An aspartate puts its negative charge right beside a hydrophobic patch of leucine, valine and isoleucine on the strands of GrlR, a negative regulator of type III secretion from Acetobacter. The binder is a nanobody that covers this site. Nothing here is measured: every structure and outcome is a computed prediction.

Target sequence: MHMEDGLYAVNFSTANDSGSGVFYVRNNIIRGGDSGMAYFGSYSEDQNGNILGVLRISTHDSSVTSVFGPQAKDFDLIVKGQHNSGNLNLTAIAPDLGNASMKITGRRLLG

Starting nanobody: EVQLVESGGGTVQPGGSLRLSCEVSGTIFRILLMGWDRQAPGKQRELVATITSGGYTDYADSVKGRFAISRDKDKNTVYLEMNNLKPEDTAVYYCDVWLVNRRTGEPYKSWGQGTQVTVSS

Backbone model:
Amino acid sequence: MHMEDGLYAVNFSTANDSGSGVFYVRNNIIRGGDSGMAYFGSYSEDQNGNILGVLRISTHDSSVTSVFGPQAKDFDLIVKGQHNSGNLNLTAIAPDLGNASMKITGRRLLG
Amino acid sequence: EVQLVESGGGTVQPGGSLRLSCEVSGTIFRILLMGWDRQAPGKQRELVATITSGGYTDYADSVKGRFAISRDKDKNTVYLEMNNLKPEDTAVYYCDVWLVNRRTGEPYKSWGQGTQVTVSS
């Protein structure tokens, strides 16, 4: 079914690093973060659970390095993949970082 | 504010081809992603194809190998080449774009009004 409003936990990884965070969904708007980064954006979902989203990722703690490395402080992510019953299986591309890619898995928490 | 204008729709026989175009105009700071959705009668809108500013493309499984998305780097124009069309491809096709708001830095989406594609014998 469609992505429900609420809090989600995510795990994300690149070839060289990994991390985790949380985000809240309300009316297709995403707000969240992790220990170093804040997430701002939105998404759409079609009838088959296909997700397309765009996020602005912004540093809020300069002592923490992004999984994309120390030069990645403020950048956009284009996110695509599947939602199924509160579970997310997504891939993200950072076009401003040479199309660097990231795998994302996620799950809905209580919320 | 931006405006998106789709063109190139029409009626073709099964197995035929069409090329859709979408021109994005207005106050454009930065485009992150361009794409095409479609909505068949009585159905919900579905993703068809996307292309990033860097040229990375992606397609719905139902159109892979038949459709090709491309963009003109010198213009804010995206194309959808549709080959080997089937009756199931009949829909209104919408161009969409994700942009960056210059004031806030936040991404946002805008859509066109759509162009009709009809595949019938």

Numbering runs sequentially along each chain, without an antibody scheme. The target's aspartate is Asp76, and its patch comprises Leu52, Val54 and Ile78.

## Round 1: L33I and W98I

Does binding survive L33I with W98I intact? No, it is predicted to weaken, and the starting design stays. Binder Leu33 in CDR1 rests on target Leu52 and Ile78, while Trp98 in CDR3 covers target Ser42 and Val54. The variant cannot be placed reliably. Losing the broad indole ring may be responsible, but neither change is tested alone.

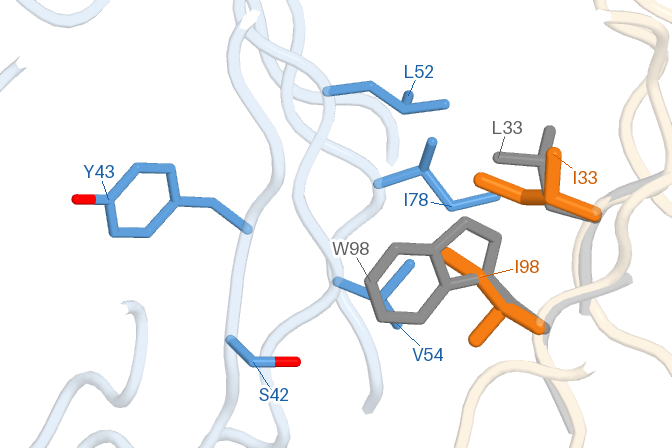
W98I and L33I laid onto the earlier pose, with old side chains gray, new ones orange, and target residues including Ser42, Leu52, Val54 and Ile78 blue. Each close-up shows one of several predicted models, with close polar atoms joined by dashes; some don't hold up in repeat predictions, and the text doesn't count them.

## Round 2: G105Q

How would you characterise the effect of G105Q? Neutral: predicted binding is essentially unaltered, and the change is dropped. Glycine and glutamine at this CDR3 position both merely graze target Arg56, so the added amide seems to find no partner.

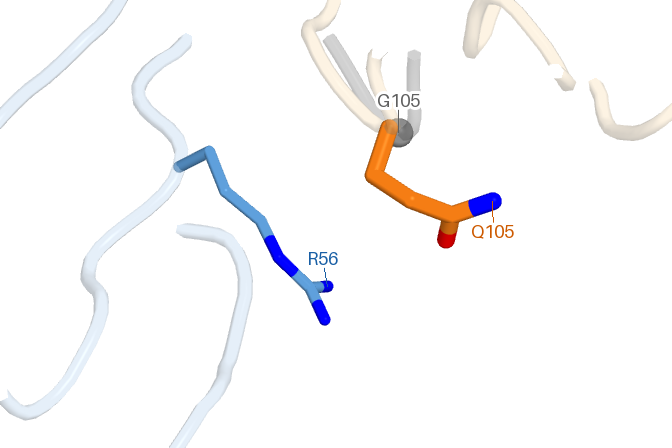
G105Q beside target Arg56.

## Round 3: L32Y

Does the L32Y variant lose or gain affinity? It is predicted to lose affinity, so leucine stays. Leu32 in CDR1 lies against target Asp76, whereas the tyrosine variant has no dependable pose. The larger, rigid ring may not fit there.

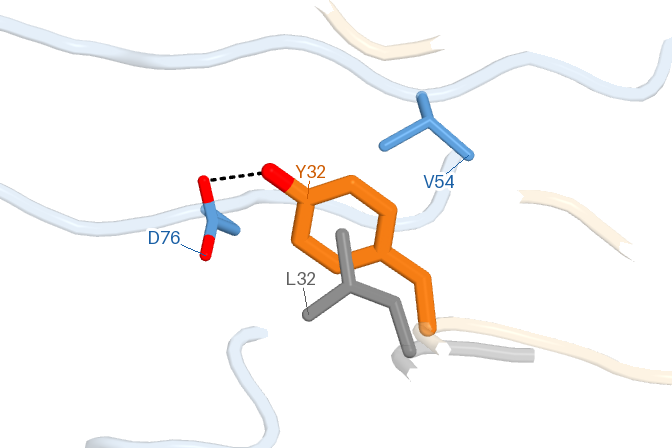
L32Y with target Val54 and Asp76.

## Round 4: L33I and V100I

What consequence does L33I with V100I have? Modelled binding becomes stronger, and both changes carry forward. Binder Ile33 keeps leucine's contacts with target Leu52 and Ile78 and adds Val54. In CDR3, Val100 only brushes target Asp76, but the larger Ile100 settles against both Arg56 and Asp76. Binder Leu32 and Trp98 also touch more of the patch. A snugger hydrophobic fit is plausible, though the credit belongs to the pair.

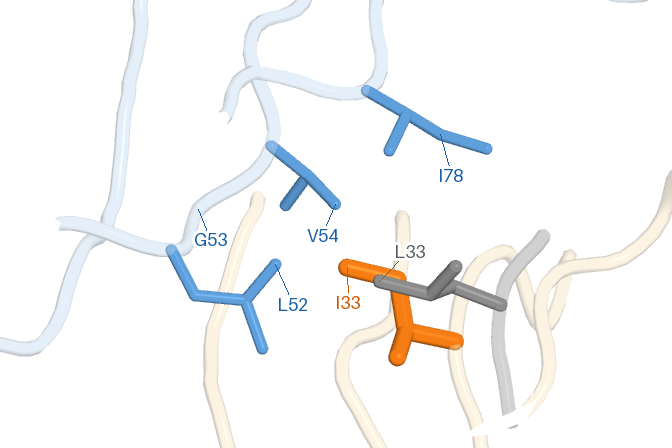
L33I with target Leu52, Gly53, Val54 and Ile78.

## Round 5: P107D

Is P107D a downgrade from the best design so far? No, it is a predicted upgrade and is kept. Pro107 in CDR3 sits against target Phe40 and Gly41. Aspartate instead meets target Gly41 and Val54 and hydrogen-bonds to the backbone and side chain of Ser42. These bonds, which proline's side chain cannot make, probably help. Binder Trp98 also gains contact with target Ser42 and Tyr43.

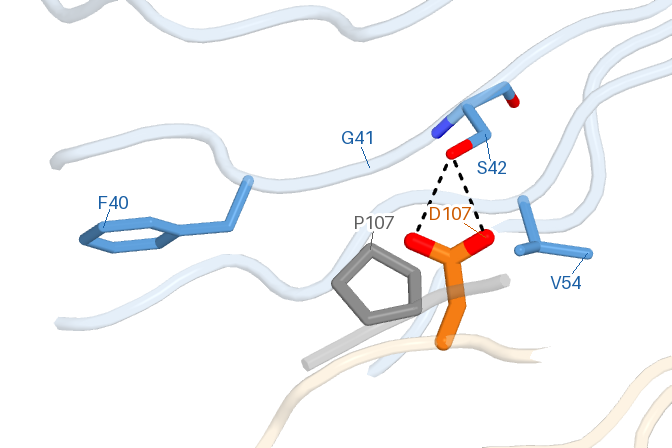
P107D with target Phe40, Gly41, Ser42 and Val54.

## Round 6: R30N and G54V

Would R30N with G54V compromise the binder's hold? Yes, the predicted hold is far weaker, and the pair is dropped. Arg30 in CDR1 forms salt bridges with target Asp76 and Asp96, and Gly54 in CDR2 makes a backbone hydrogen bond to target Asn99. With no trustworthy pose for the variant, the loss cannot be assigned to either change.

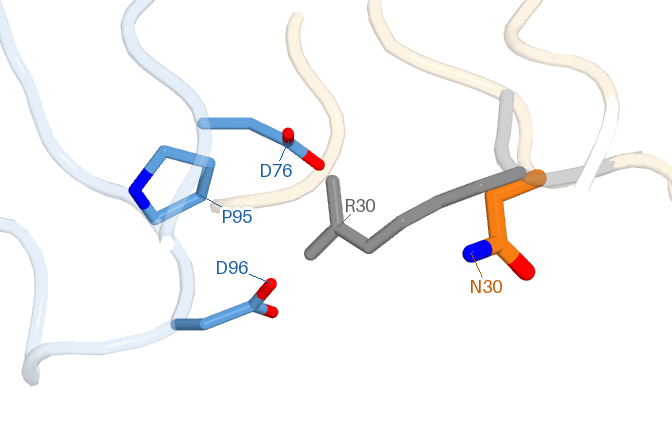
R30N laid onto the earlier pose, with target Asp76, Pro95 and Asp96.

## Round 7: G54V

Does binding survive G54V alone? Yes, it is predicted to stay about the same, and glycine remains. Valine trades the backbone hydrogen bond for packing against target Ile93, Pro95 and Asn99, while binder Leu32 loses touch with target Asp76. The gains and losses may cancel.

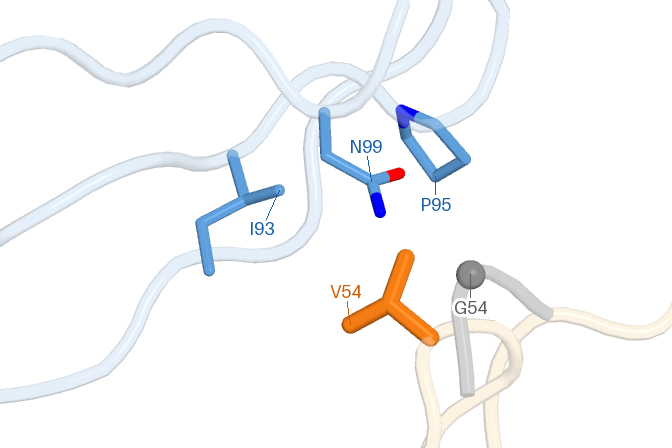
G54V with target Ile93, Pro95 and Asn99.

## Round 8: Y56Q

How is the effect of Y56Q best described? Neutral: computed binding hardly moves, and the change is not kept. Tyr56 in CDR2 leans on target Ile93 and Asn99. Glutamine still reaches Ile93 and hydrogen-bonds to Asn99, but binder Asp58 loses its salt bridge to target Lys80, perhaps offsetting the new bond.

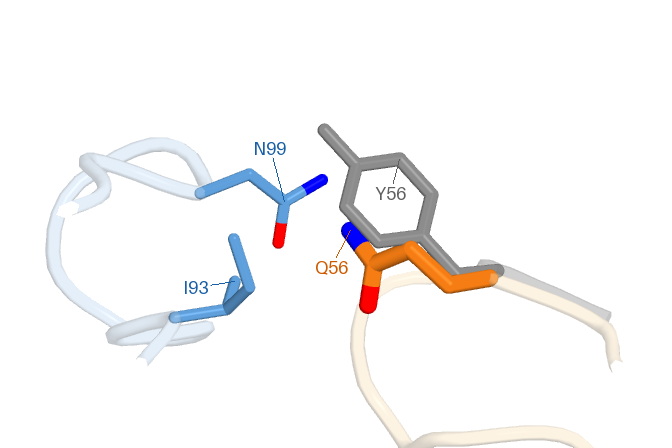
Y56Q with target Ile93 and Asn99.

## Round 9: Y56Q and N101Q

Does pairing Y56Q with N101Q lose or gain affinity? It gains predicted affinity, and both changes carry forward. Binder Gln56 only skims target Ile93, and position 101 in CDR3 has no lasting target contact before or after. Comparison with round 8 points to N101Q, alone or in combination, but the contacts do not explain the gain.

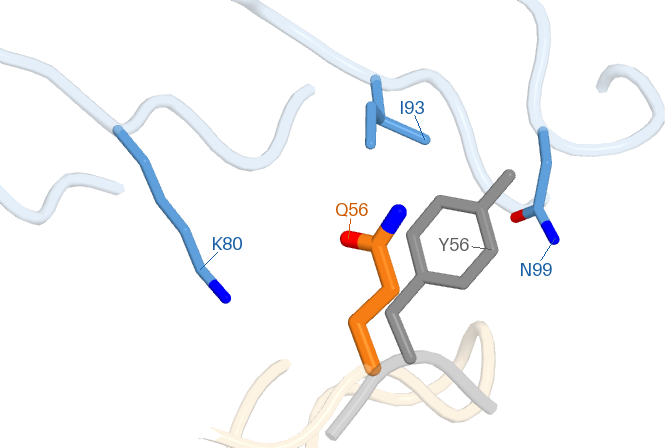
Y56Q with target Lys80, Ile93 and Asn99.

## Round 10: T104D

What does T104D do to binding? Predicted binding becomes weaker, so threonine stays. This CDR3 position exchanges a glancing contact with target Arg56 for one with Arg31. Despite gains elsewhere, backbone hydrogen bonds from binder Gly105 to target Arg56 and binder Gly54 to target Asn99 disappear, suggesting an unhelpful shift in the loops.

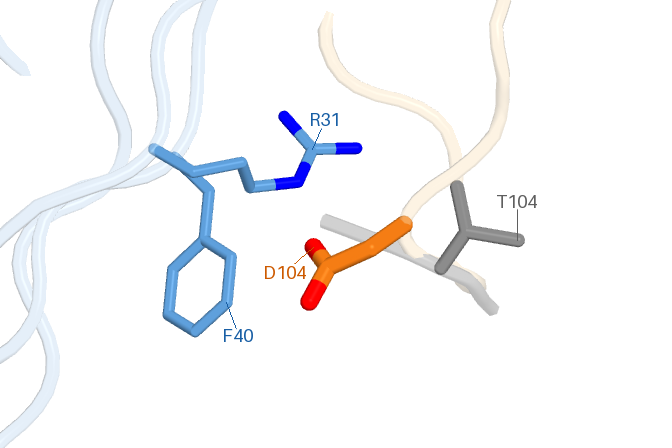
T104D, with the old binder laid onto the new pose, near target Arg31 and Phe40.

## Round 11: G54V

Does binding survive G54V in the best design so far? Yes, and it is predicted to improve, so valine is kept. It again replaces the backbone hydrogen bond with packing against target Ile93, Pro95 and Asn99, but now no other contact is lost. The two glutamines adopted since round 7 may let this small hydrophobic side chain fit at less cost.

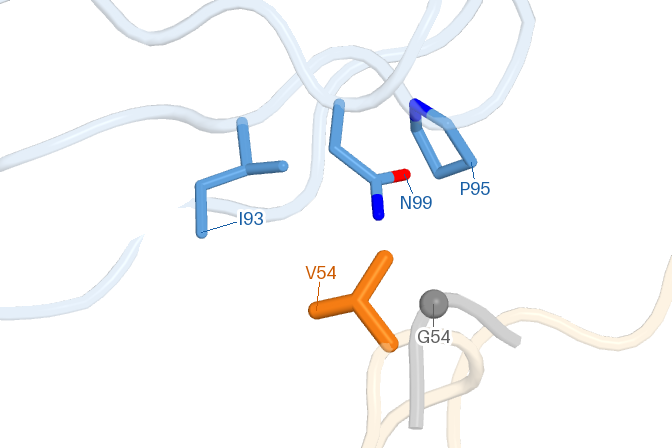
G54V beside target Ile93, Pro95 and Asn99.

## Round 12: Q56Y and Q101P

Would Q56Y with Q101P loosen the binder's hold? Yes, a weaker hold is expected, and both glutamines stay. Binder Gln56 now rests on target Lys80 and binder Gln101 grazes target Arg56, whereas neither replacement keeps a steady contact. Binder Asp107 also loses its hydrogen bond to target Ser42. Proline may distort CDR3, though its effect is not isolated.

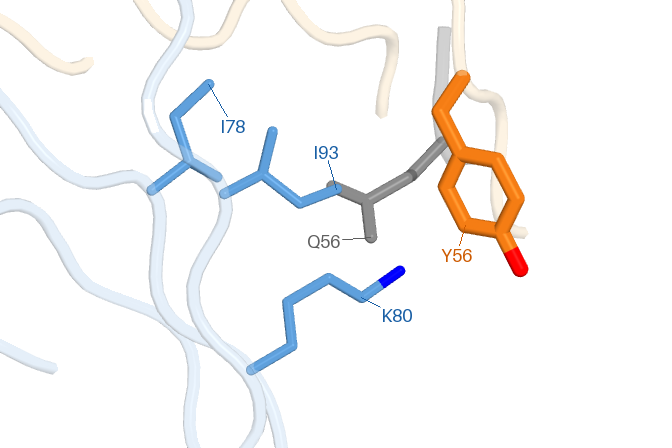
Q56Y with target Ile78, Lys80 and Ile93.

## Round 13: V54K

Does binding come through V54K intact? No, it is predicted to weaken sharply, and valine stays. Binder Val54 touches target Ile93, Pro95 and Asn99, but lysine retains only Asn99. A long, charged side chain seems poorly suited to the nonpolar surface of isoleucine and proline.

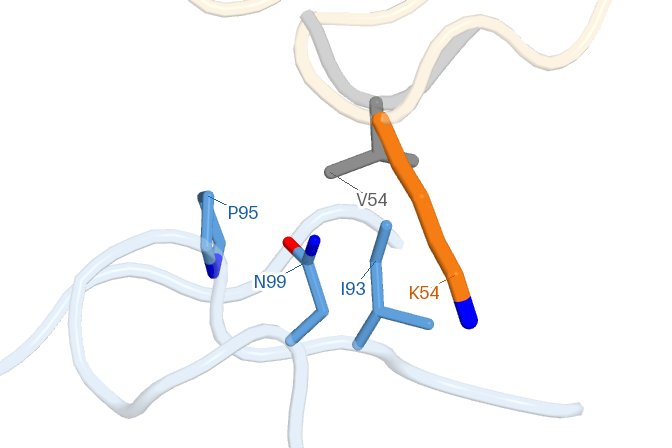
V54K with target Ile93, Pro95 and Asn99.

## Round 14: D107Y

How would you characterise the effect of D107Y? Very unfavourable: modelled binding suffers greatly, so aspartate remains. Tyrosine spreads over target Phe40, Gly41 and Ser42 and bonds to the Gly41 backbone, but gives up aspartate's hydrogen bond to Ser42 and its contact with target Val54. A compact carboxylate apparently suits this spot better than a bulky ring.

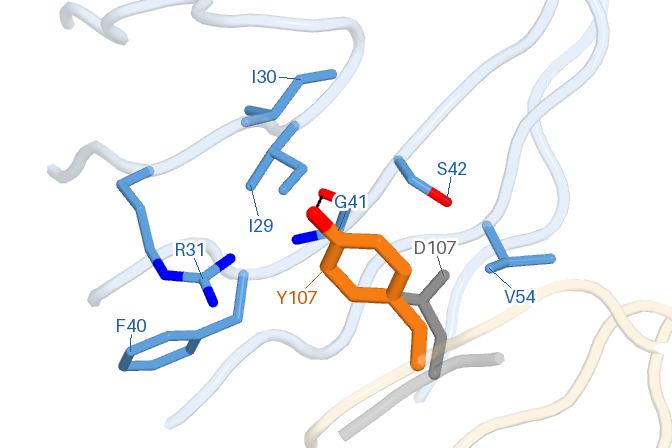
D107Y with target residues including Phe40, Gly41, Ser42 and Val54.

## Round 15: I33F and I100Y

Is affinity lost or gained with I33F and I100Y? Much predicted affinity is lost, and both isoleucines stay. Binder Ile33 fits against target Leu52 and Val54, and binder Ile100 against target Val54, Arg56 and Asp76. The variant finds no convincing placement, perhaps because one or both rings crowd this closely packed centre.

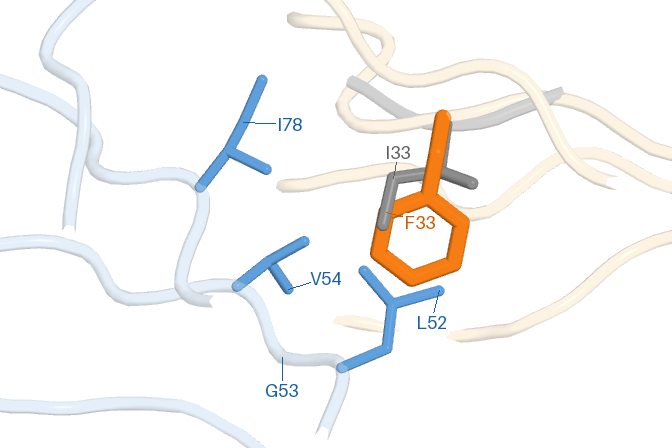
I33F laid onto the earlier pose, with target Leu52, Gly53, Val54 and Ile78.

## Round 16: R30N

What consequence does R30N have? Computed binding becomes stronger, and the change is kept. Binder Arg30's salt bridges to target Asp76 and Asp96 give way to a hydrogen bond from asparagine to Asp76. A short amide may be easier to hold in place than a flexible arginine. Yet R30N with G54V fares badly in round 6, so the benefit seems to depend on the glutamines added since.

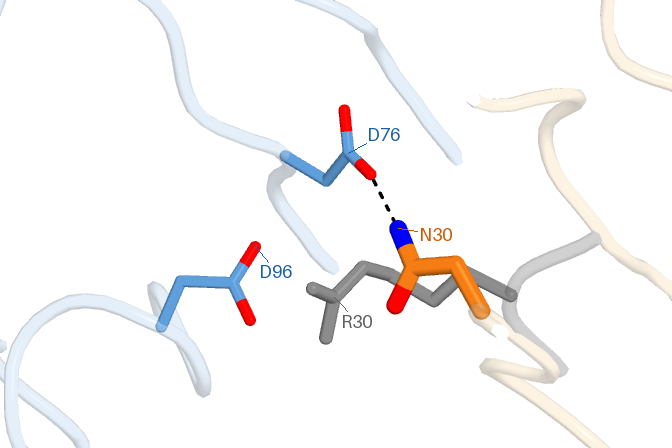
R30N with target Asp76 and Asp96.

## Round 17: W98V and I100T

Should W98V with I100T count as a downgrade? Yes, a large predicted downgrade, and neither is kept. Binder Trp98 spans target Ser42, Tyr43, Leu52, Gly53 and Val54, while binder Ile100 covers target Val54, Arg56 and Asp76. No reliable pose emerges with the smaller replacements, which probably remove too much hydrophobic surface.

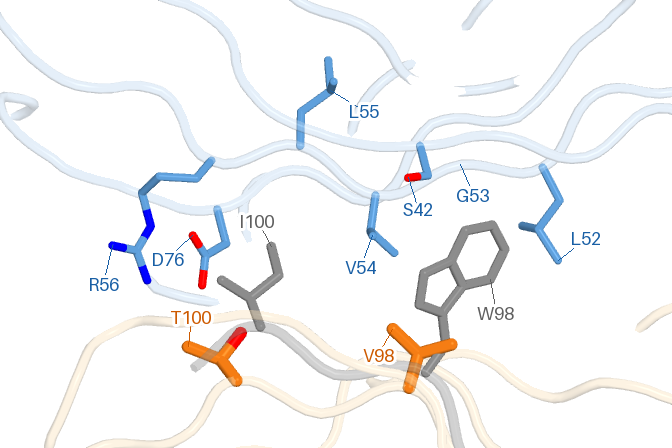
W98V and I100T laid onto the earlier pose, with target residues including Ser42, Leu52, Val54, Arg56 and Asp76.

## Round 18: S53H

Would S53H compromise the binder's hold? Yes, it is predicted to, and serine stays. Ser53 in CDR2 lightly brushes target Ile78 and Pro95. Histidine presses against Pro95 and binder Asn30 gains a hydrogen bond to target Asp96, but binder Val54 loses target Asn99. The ring may displace its neighbour.

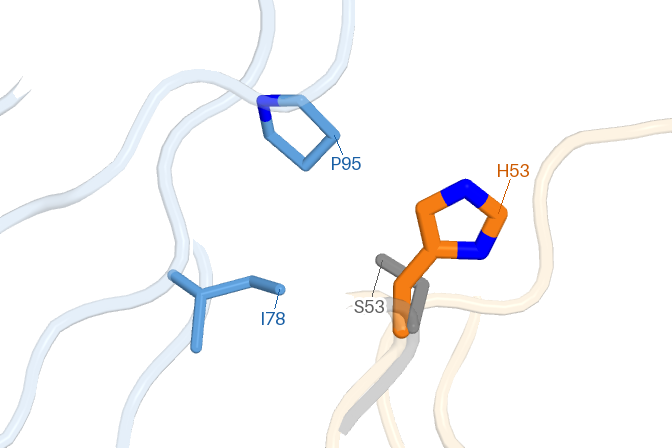
S53H with target Ile78 and Pro95.

## What this target wants

The best design overall comes from round 16. It carries R30N, L33I, G54V, Y56Q, V100I, N101Q and P107D, has a confidently modelled interface, and is predicted to bind far better than the start.

Final nanobody: EVQLVESGGGTVQPGGSLRLSCEVSGTIFNILIMGWDRQAPGKQRELVATITSVGQTDYADSVKGRFAISRDKDKNTVYLEMNNLKPEDTAVYYCDVWLIQRRTGEDYKSWGQGTQVTVSS

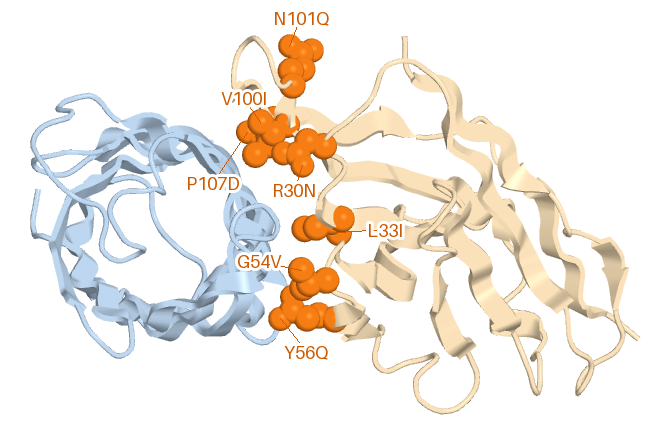
The final complex, with the target pale blue, the binder pale orange and side chains that differ from the start as orange spheres.

The predictions favour a hydrophobic centre, with binder Leu32, Ile33, Trp98 and Ile100 covering the patch around target Leu52, Val54 and Ile78. Around it they favour short hydrogen-bonding side chains: binder Asp107 for target Ser42, and binder Asn30 for target Asp76. In CDR2, the small, nonpolar Val54 suits target Ile93 and Pro95, while binder Gln56 and Asp58 meet target Lys80. Binder Asn30 and Val54 show their benefit only with Gln56 and Gln101 present.

The predictions argue against tyrosine at binder positions 32 or 107, paired aromatics at 33 and 100, histidine at 53, lysine at 54, aspartate at 104, Tyr56 together with Pro101, and combinations that shrink Trp98.